The nanobody covered a mostly helical patch on CutA, a bacterial divalent-cation tolerance protein, where hydrophobic side chains lay between a cluster of basic residues and several neutral polar ones. Every structure here was computed, and every effect on binding came from a calculation on the interface rather than from an experiment.

Target sequence: MDLRWVYITVGSKEEARRIGKVLVTSKLVACVNIFDRMNSIYYWDGKLQDDTEAVLIAKTTRERLPEVFEAVKQQHGYEIPCMISLPIMEGFDPFLKWIEKEVEPG

Starting nanobody: EVQLVESGGGLVQAGGSLRLSCAASGSIDDDDLVGWYRQAPGKQRVVVASIFTPRLIHYSNSVKGRFTISRDNAKNTVYLQMNSLKPEDTAVYYCWLLDDDLNEYWGQGTQVTVSS

Predicted complex (target, then binder):
């Protein structure tokens, strides 16, 4: 069982909600958590930026990641959108099993 | 309240094509996620395709490259163009709408049968 915590930034809460609905209803992820009004601080063109974005966090399996990333990338159109995953090393076992079950192929 | 009515199902030879249509009784707008599910005999109802915008579409792996979903909000209609049909595509196909408040609406279903 290889579970993944997925971190995705999107331009707005509305965009995050739309992506989240597609991912969950398509059984690509077990759940999503959406956080609005996230500050992104970085240098661009030599100047320090402070952009407001939204965060979409998803929980799924390694097997589903390619479809998750493709779905999000299609929406963004960026060359390098922020999409990363971390392995879920441990957790509450019934919840971990629930994640795996929710994204099982039918 | 939205009512969904599917049409376009039927019997078709393997390799053939069908176009399913779904008419909605109420308005479909940009905040609605619409799609198609199917249920084969003895199996669970599963997603085939869903669409928010032309840039946010999902296809199940089993239909990717063969099926195309589209929506026409002006006509309150969702379409599923099904090409290169296989016997495995035999199922009842259901139109589905998820509104912004997360209410789900289902059509009555249309039978698609693909013969060898």
């Amino acid at each position: 069982m290889d579970l993944r915590w997925v971190y995705i930034t999107v331009g707005s809460k509305e965009e995050a909600r739309r992506i989240g609905k597609v991912l969950v209803t398509s059984k690509l992820v077990a759940c999503v958590n959406i956080f609005d009004r996230m500050n992104s601080i970085y240098y661009w063109d030599g100047k320090l930026q402070d952009d407001t974005e939204a965060v979409l966090i998803a929980k799924t399996t390694r097997e589903r990641l390619p479809e998750v990333f493709e779905a999000v990338k299609q929406q963004h159109g960026y060359e390098i959108p922020c999409m990363i995953s971390l392995p879920i090393m441990e957790g509450f076992d019934p919840f971990l099993k629930w994640i795996e079950k929710e994204v099982e192929p039918g | 309240e939205v009512q969904l009515v599917e049409s376009g199902g039927g019997l078709v030879q393997a390799g053939g094509s069908l176009r399913l249509s779904c008419a909605a009784s109420g308005s479909i707008d940009d905040d609605d996620l619409v799609g198609w599910y199917r249920q084969a005999p003895g199996k669970q109802r599963v997603v085939v395709a869903s669409i928010f915008t032309p840039r946010l579409i999902h296809y199940s792996n089993s239909v990717k490259g063969r099926f195309t979903i589209s929506r026409d909000n002006a006509k309150n209609t969702v379409y599923l163009q099904m090409n290169s049909l296989k016997p495995e595509d035999t199922a009842v196909y259901y139109c589905w709408l998820l509104d912004d408040d997360l209410n789900e609406y289902w059509g009555q279903g249309t039978q698609v049968t693909v013969s060898s």

Numbering ran sequentially along each chain, with no antibody scheme. In the starting model, binder L33, F52 and L56 gathered around target V22, while binder D31 and D100 formed salt bridges with the target's basic cluster of R17, R18 and K21. Binder Y37, V47, H58 and W96 covered the stretch holding target T25, S26 and L28. All substitutions were in the binder.

Trial 1 combined D31→E, I57→S, H58→Y and W96→H, and predicted affinity rose. In CDR2, H58 had rested against target S26 and L28, whereas the larger tyrosine reached V22, L28 and A71; its neighbour at 57 stayed peripheral. In CDR1, E31 lost the aspartate's salt bridge to target R18, and in CDR3, H96 only grazed target T25, which the tryptophan had covered. The tyrosine's broader hydrophobic contact may have outweighed those losses, although no substitution was isolated. This design became the current lead.

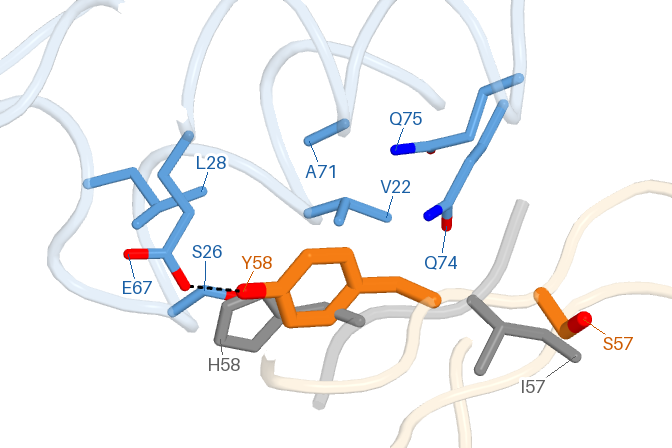
H58→Y and I57→S near target V22, S26, L28, A71 and Q74, with old side chains in gray, new ones in orange and target residues in blue. The close-ups each come from a single predicted structure, whose polar contacts are dashed; the text counts only contacts that most of the models share.

Trial 2, with L33→D and L102→I, gave a far poorer predicted binder that could not be placed reliably on the target. L33 in CDR1 had lain against target K21 and V22, while L102 in CDR3 had only brushed R17 and K21. Burying a carboxylate beside a valine was the likelier problem, even with a lysine nearby. Neither substitution was kept.

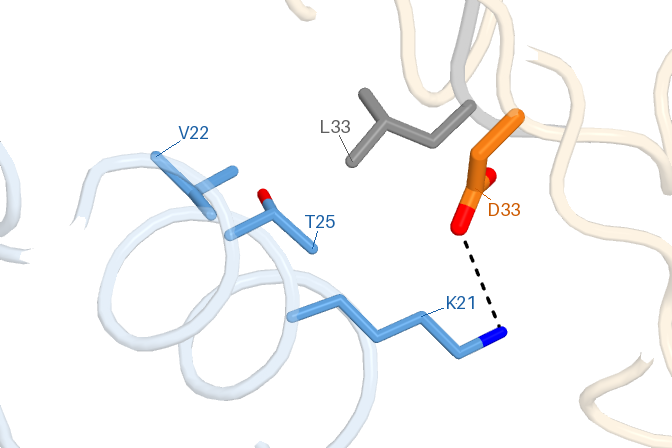
L33→D beside target K21, V22 and T25.

In trial 3, L33→V, F52→L, S57→I and E104→M together lowered predicted affinity and were discarded. V33 kept the leucine's contacts with target K21 and V22, and L52 in CDR2 touched V22 as well as the phenylalanine's partner, R18. I57 and the CDR3 residue M104 made only glancing contacts. Binder Y58, however, lost target V22 and A71, so the cost may have lain away from the substituted sites.

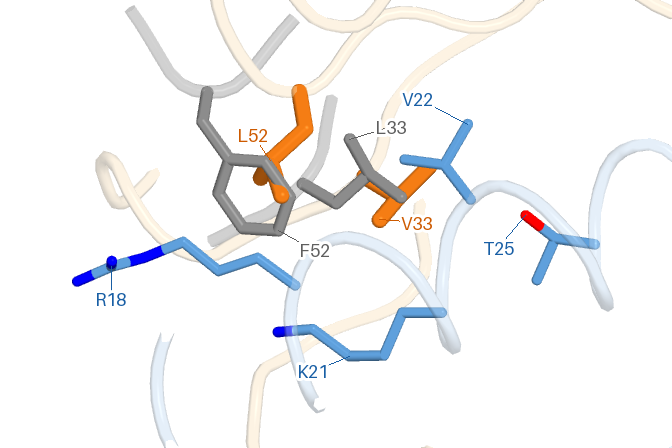
L33→V and F52→L with target R18, K21, V22 and T25.

Trial 4 paired L56→H with L98→Q and was predicted to be very harmful, leaving the current lead in place. L56 in CDR2 had leaned on target R18 and Q75, and L98 in CDR3 on K21. The variant had no dependable model. Arginine and lysine have long hydrocarbon stems, which the leucines probably covered better than polar replacements could.

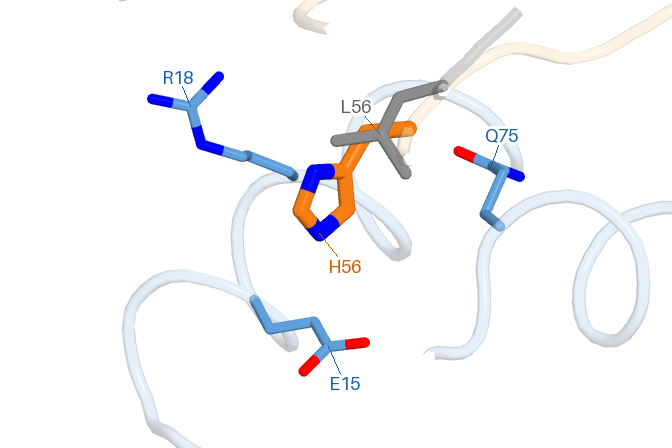
L56→H among target E15, R18 and Q75.

With F52→R and S57→V in trial 5, predicted affinity fell sharply, and the pair was dropped. F52 had lain along target R18, while S57 had only skimmed Q74 and Q75. No convincing complex emerged, but an arginine at 52 would plausibly have been repelled by the target's R18 and K21.

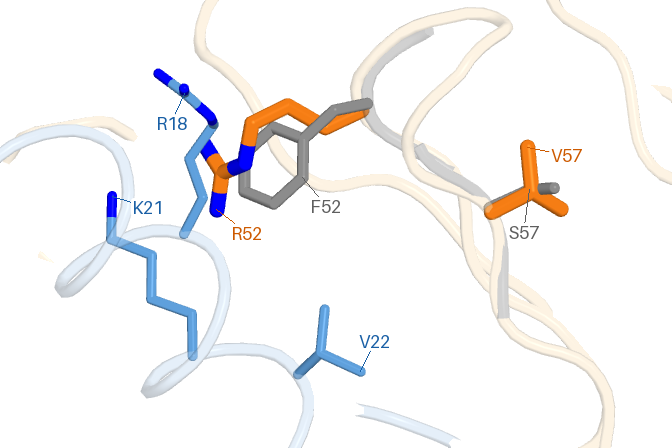
F52→R and S57→V, laid onto the earlier design's pose, with target R18, K21 and V22.

Trial 6 introduced D30→Q and F52→L, and the variant was expected to be a stronger binder. Position 30 in CDR1 had no stable target contact before or after, and L52 took over the phenylalanine's contact with target R18. The differences lay nearby: binder E31 gained a backbone hydrogen bond to target K21, and binder L33 and L56 reached target T25 and V22, respectively. A smaller residue at 52 may have let the loops settle differently. Binder Y58 lost the same contacts as in trial 3, so that loss alone did not explain the earlier result. Both substitutions joined the current lead.

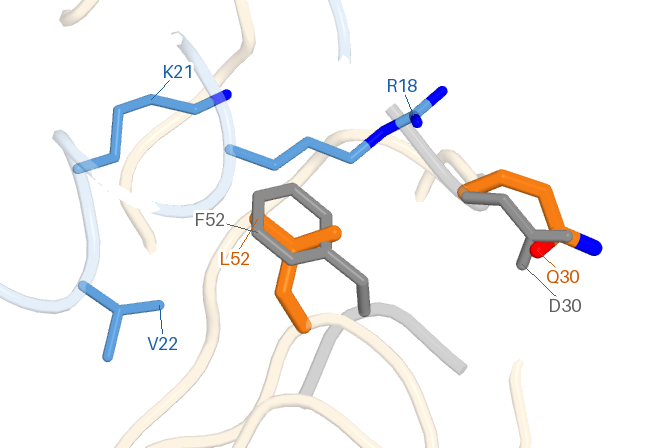
F52→L and D30→Q with target R18, K21 and V22.

Trial 7, S50→T with E104→M, produced a much poorer predicted binder and was set aside. S50 in CDR2 had sat just within reach of target V22 and S26, and E104 had made no persistent contact. The variant found no reliable placement, and those sparse contacts did not explain so large a drop.

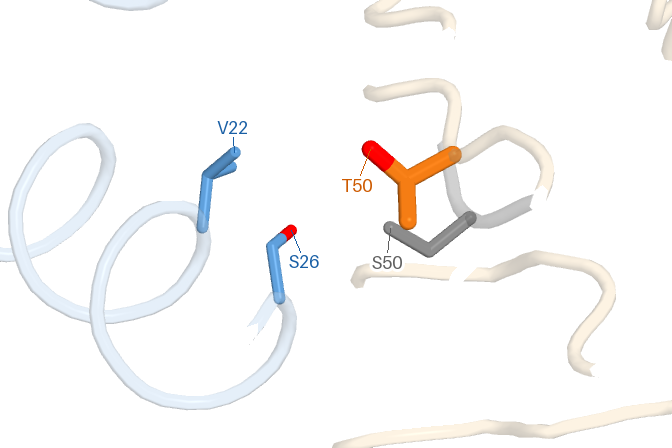
S50→T next to target V22 and S26.

In trial 8, S50→T came with the reversion H96→W, and predicted affinity fell. Threonine, like serine, only brushed target V22 and S26. The tryptophan regained its contact with target T25, where histidine had held nothing steadily, yet the added contact did not make a better design. The current lead stood.

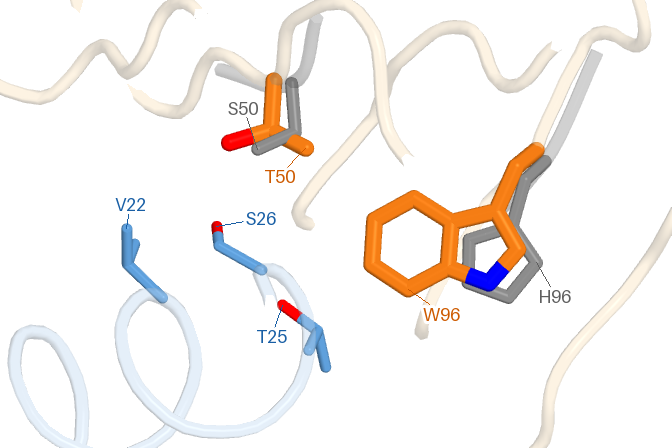
S50→T and H96→W around target V22, T25 and S26.

Trial 9 joined S50→T to S57→I, a pair predicted to be strongly harmful. T50 now formed a hydrogen bond to target S26, while I57 lost the serine's light touch on target Q74. These small changes did not account for the size of the loss, and neither substitution was retained.

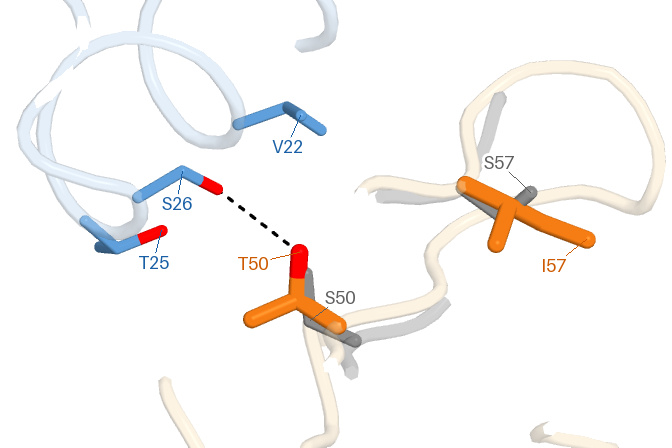
S50→T and S57→I with target V22, T25 and S26.

Trial 10 combined L33→V with S50→T and yielded a better predicted binder, which became the current lead. V33 held target K21 and V22 but released T25, which binder L98 picked up. T50 both hydrogen-bonded to target S26 and pressed against it, as suits a side chain with a hydroxyl and a methyl group. Binder Y58 also gained a hydrogen bond to target R64 and contact with E67. Each substitution had appeared in losing designs, so context seemed to matter; perhaps the shorter residue at 33 let the threonine seat properly.

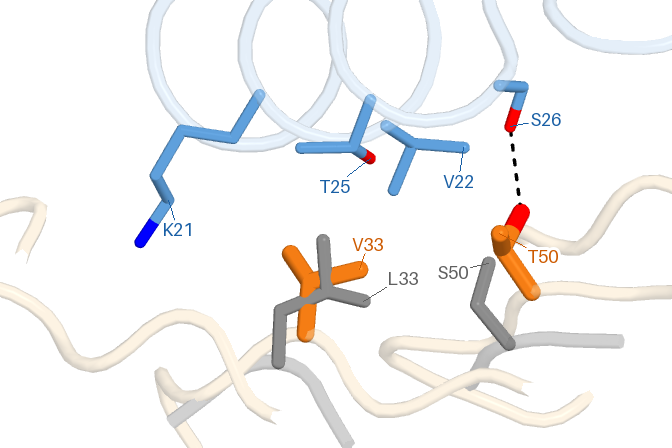
L33→V and S50→T alongside target K21, V22, T25 and S26.

After T50→S and S57→I in trial 11, the design was expected to be a weaker binder and was not pursued. Serine preserved the hydrogen bond to target S26 but lost the threonine's close packing. I57 grazed target Q74, where S57 had grazed A71 too, and binder N61 gained contact with target E67. Either the missing methyl group or the isoleucine could have been responsible.

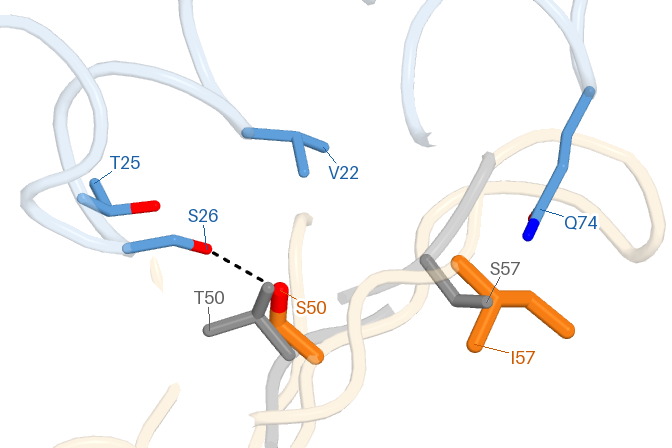
T50→S and S57→I near target V22, T25, S26 and Q74.

Predicted affinity fell in trial 12, with S57→I and D100→Q, so the current lead was unchanged. In CDR3, Q100 kept the backbone hydrogen bond to target R17, but its neutral amide could not replace the aspartate's salt bridges to R17 and K21. Lost charge pairing was the natural explanation, though I57, still at the margin by target Q74, may have contributed.

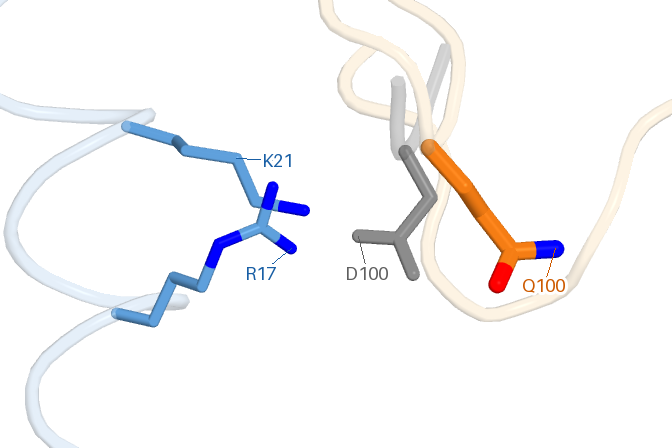
D100→Q facing target R17 and K21.

Trial 13 made the substitutions E31→D, V33→L, V34→L and Y58→H, and was predicted to be very harmful. In the current lead, E31 formed a salt bridge with target R18, V33 lay against K21 and V22, and Y58 hydrogen-bonded to R64 and E67; binder V34 had no lasting contact. The shorter aspartate and histidine might have fallen short of their partners, and the leucines might have crowded CDR1, but there was no trustworthy model to tell. All four were dropped.

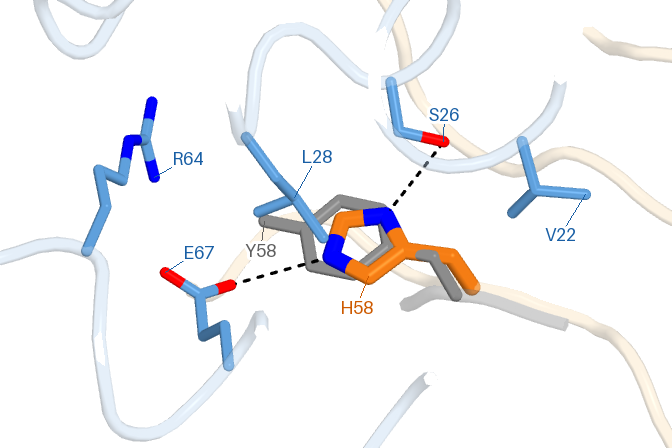
Y58→H among target V22, S26, L28, R64 and E67.

Trial 14 restored four starting residues through E31→D, T50→S, S57→I and H96→W, and predicted affinity fell steeply. The variant could not be positioned with confidence and was rejected. E31 and T50 had been closely engaged with target R18 and S26, respectively, while S57 and H96 were marginal. Shortening the first two may therefore have mattered, but the effects could not be separated.

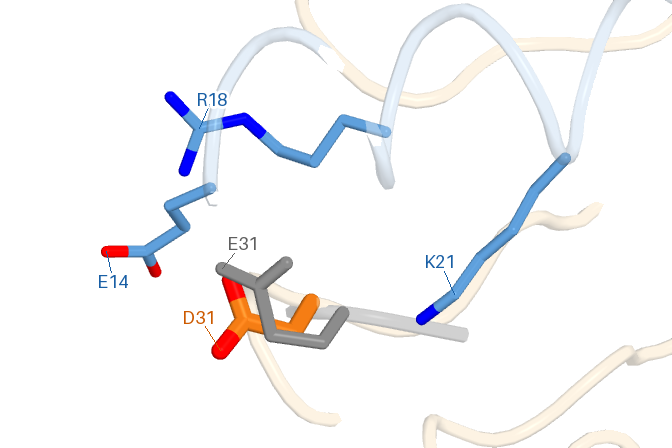
E31→D beside target E14, R18 and K21.

Trial 15, comprising T50→N, T53→S, L56→F and L102→G, gave a far poorer predicted binder. N50 still hydrogen-bonded to target S26 but lacked the threonine's packing, S53 in CDR2 lost a faint contact with Q75, and G102 had no side chain to cover K21. F56 touched target E15 in place of V22, and binder V33 lost V22 as well. A new salt bridge from binder R55 to target E15 apparently could not repay the lost nonpolar contacts, and the current lead remained.

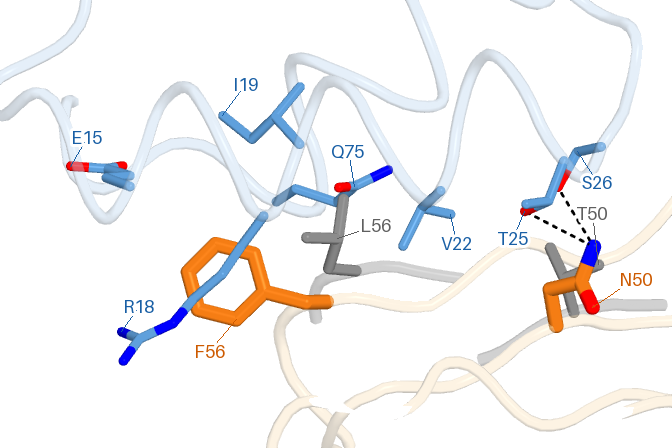
L56→F and T50→N with target E15, R18, I19, V22, S26 and Q75.

With V33→I and T53→A, trial 16 was expected to be a much weaker binder and was discarded. V33 had fitted against target K21 and V22, whereas T53 had merely skimmed Q75. No reliable complex was obtained. Extra bulk at 33 may have been awkward in a design carrying T50, or the threonine at 53 may have helped shape CDR2.

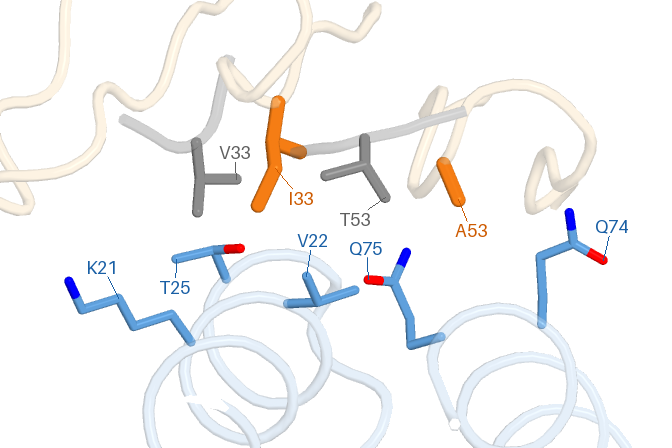
V33→I and T53→A near target K21, V22, T25, Q74 and Q75.

Trial 17 brought in L52→K and L56→F, and predicted affinity dropped a long way. Both leucines had covered target R18 and V22, with L56 also reaching I19 and Q75. The variant had no credible placement, but a lysine beside target R18 probably met the same repulsion suspected for arginine in trial 5, and phenylalanine may have fitted poorly at 56. Neither was carried forward.

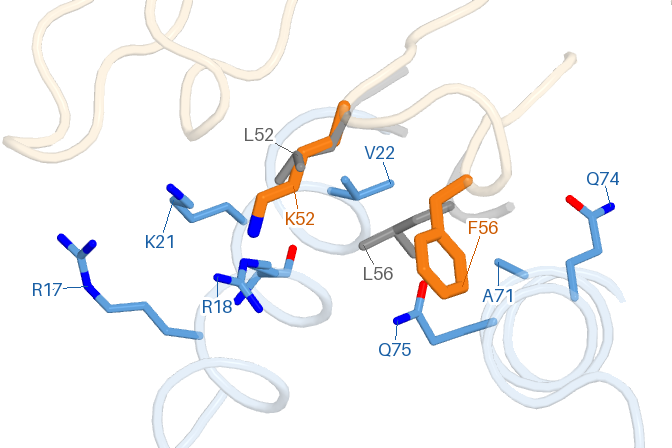
L56→F and L52→K, laid onto the earlier design's pose, with target R18, K21, V22 and Q75.

The best design overall was that of trial 10, carrying D30→Q, D31→E, L33→V, S50→T, F52→L, I57→S, H58→Y and W96→H. It was a far better predicted binder than the starting nanobody, although its interface was modelled with only moderate confidence.

Final nanobody: EVQLVESGGGLVQAGGSLRLSCAASGSIDQEDVVGWYRQAPGKQRVVVATILTPRLSYYSNSVKGRFTISRDNAKNTVYLQMNSLKPEDTAVYYCHLLDDDLNEYWGQGTQVTVSS

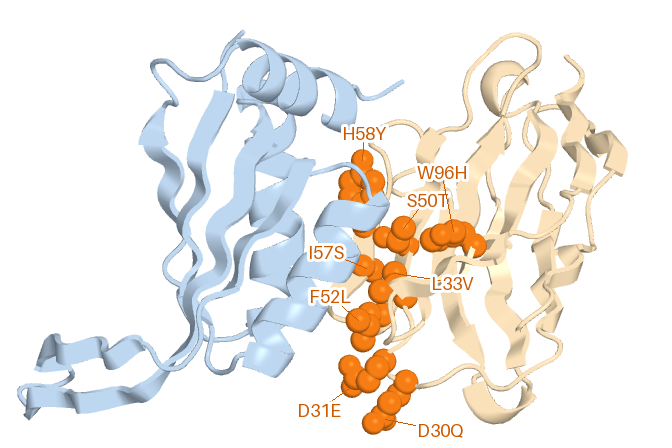
The whole final complex, with the target in pale blue, the binder in pale orange and the side chains that differ from the start as orange spheres.

On this target, the predictions favored modest aliphatic side chains over target V22 and the stems of R18 and K21: valine at binder position 33 and leucines at 52, 56, 98 and 102. They favored acids next to that patch, with binder E31 paired to target R18 and binder D100 to target R17 and K21. Hydroxyl-bearing residues suited the polar side, with binder Y58 reaching target R64 and E67, and binder T50 meeting target S26, although T50 was part of a gain only alongside V33. Binder Y37 and R55 supplied hydrogen bonds to the target backbone and were never varied.

The predictions disfavored designs with positive charge at binder position 52, an acid at 33, polar replacements at 56 and 98, phenylalanine at 56 or a neutral amide at 100. Every variant that returned isoleucine to position 57 also lost ground, for reasons the contacts did not reveal. Because substitutions always came in groups, these preferences were inferred from combinations, and an added contact alone was no assurance of higher predicted affinity.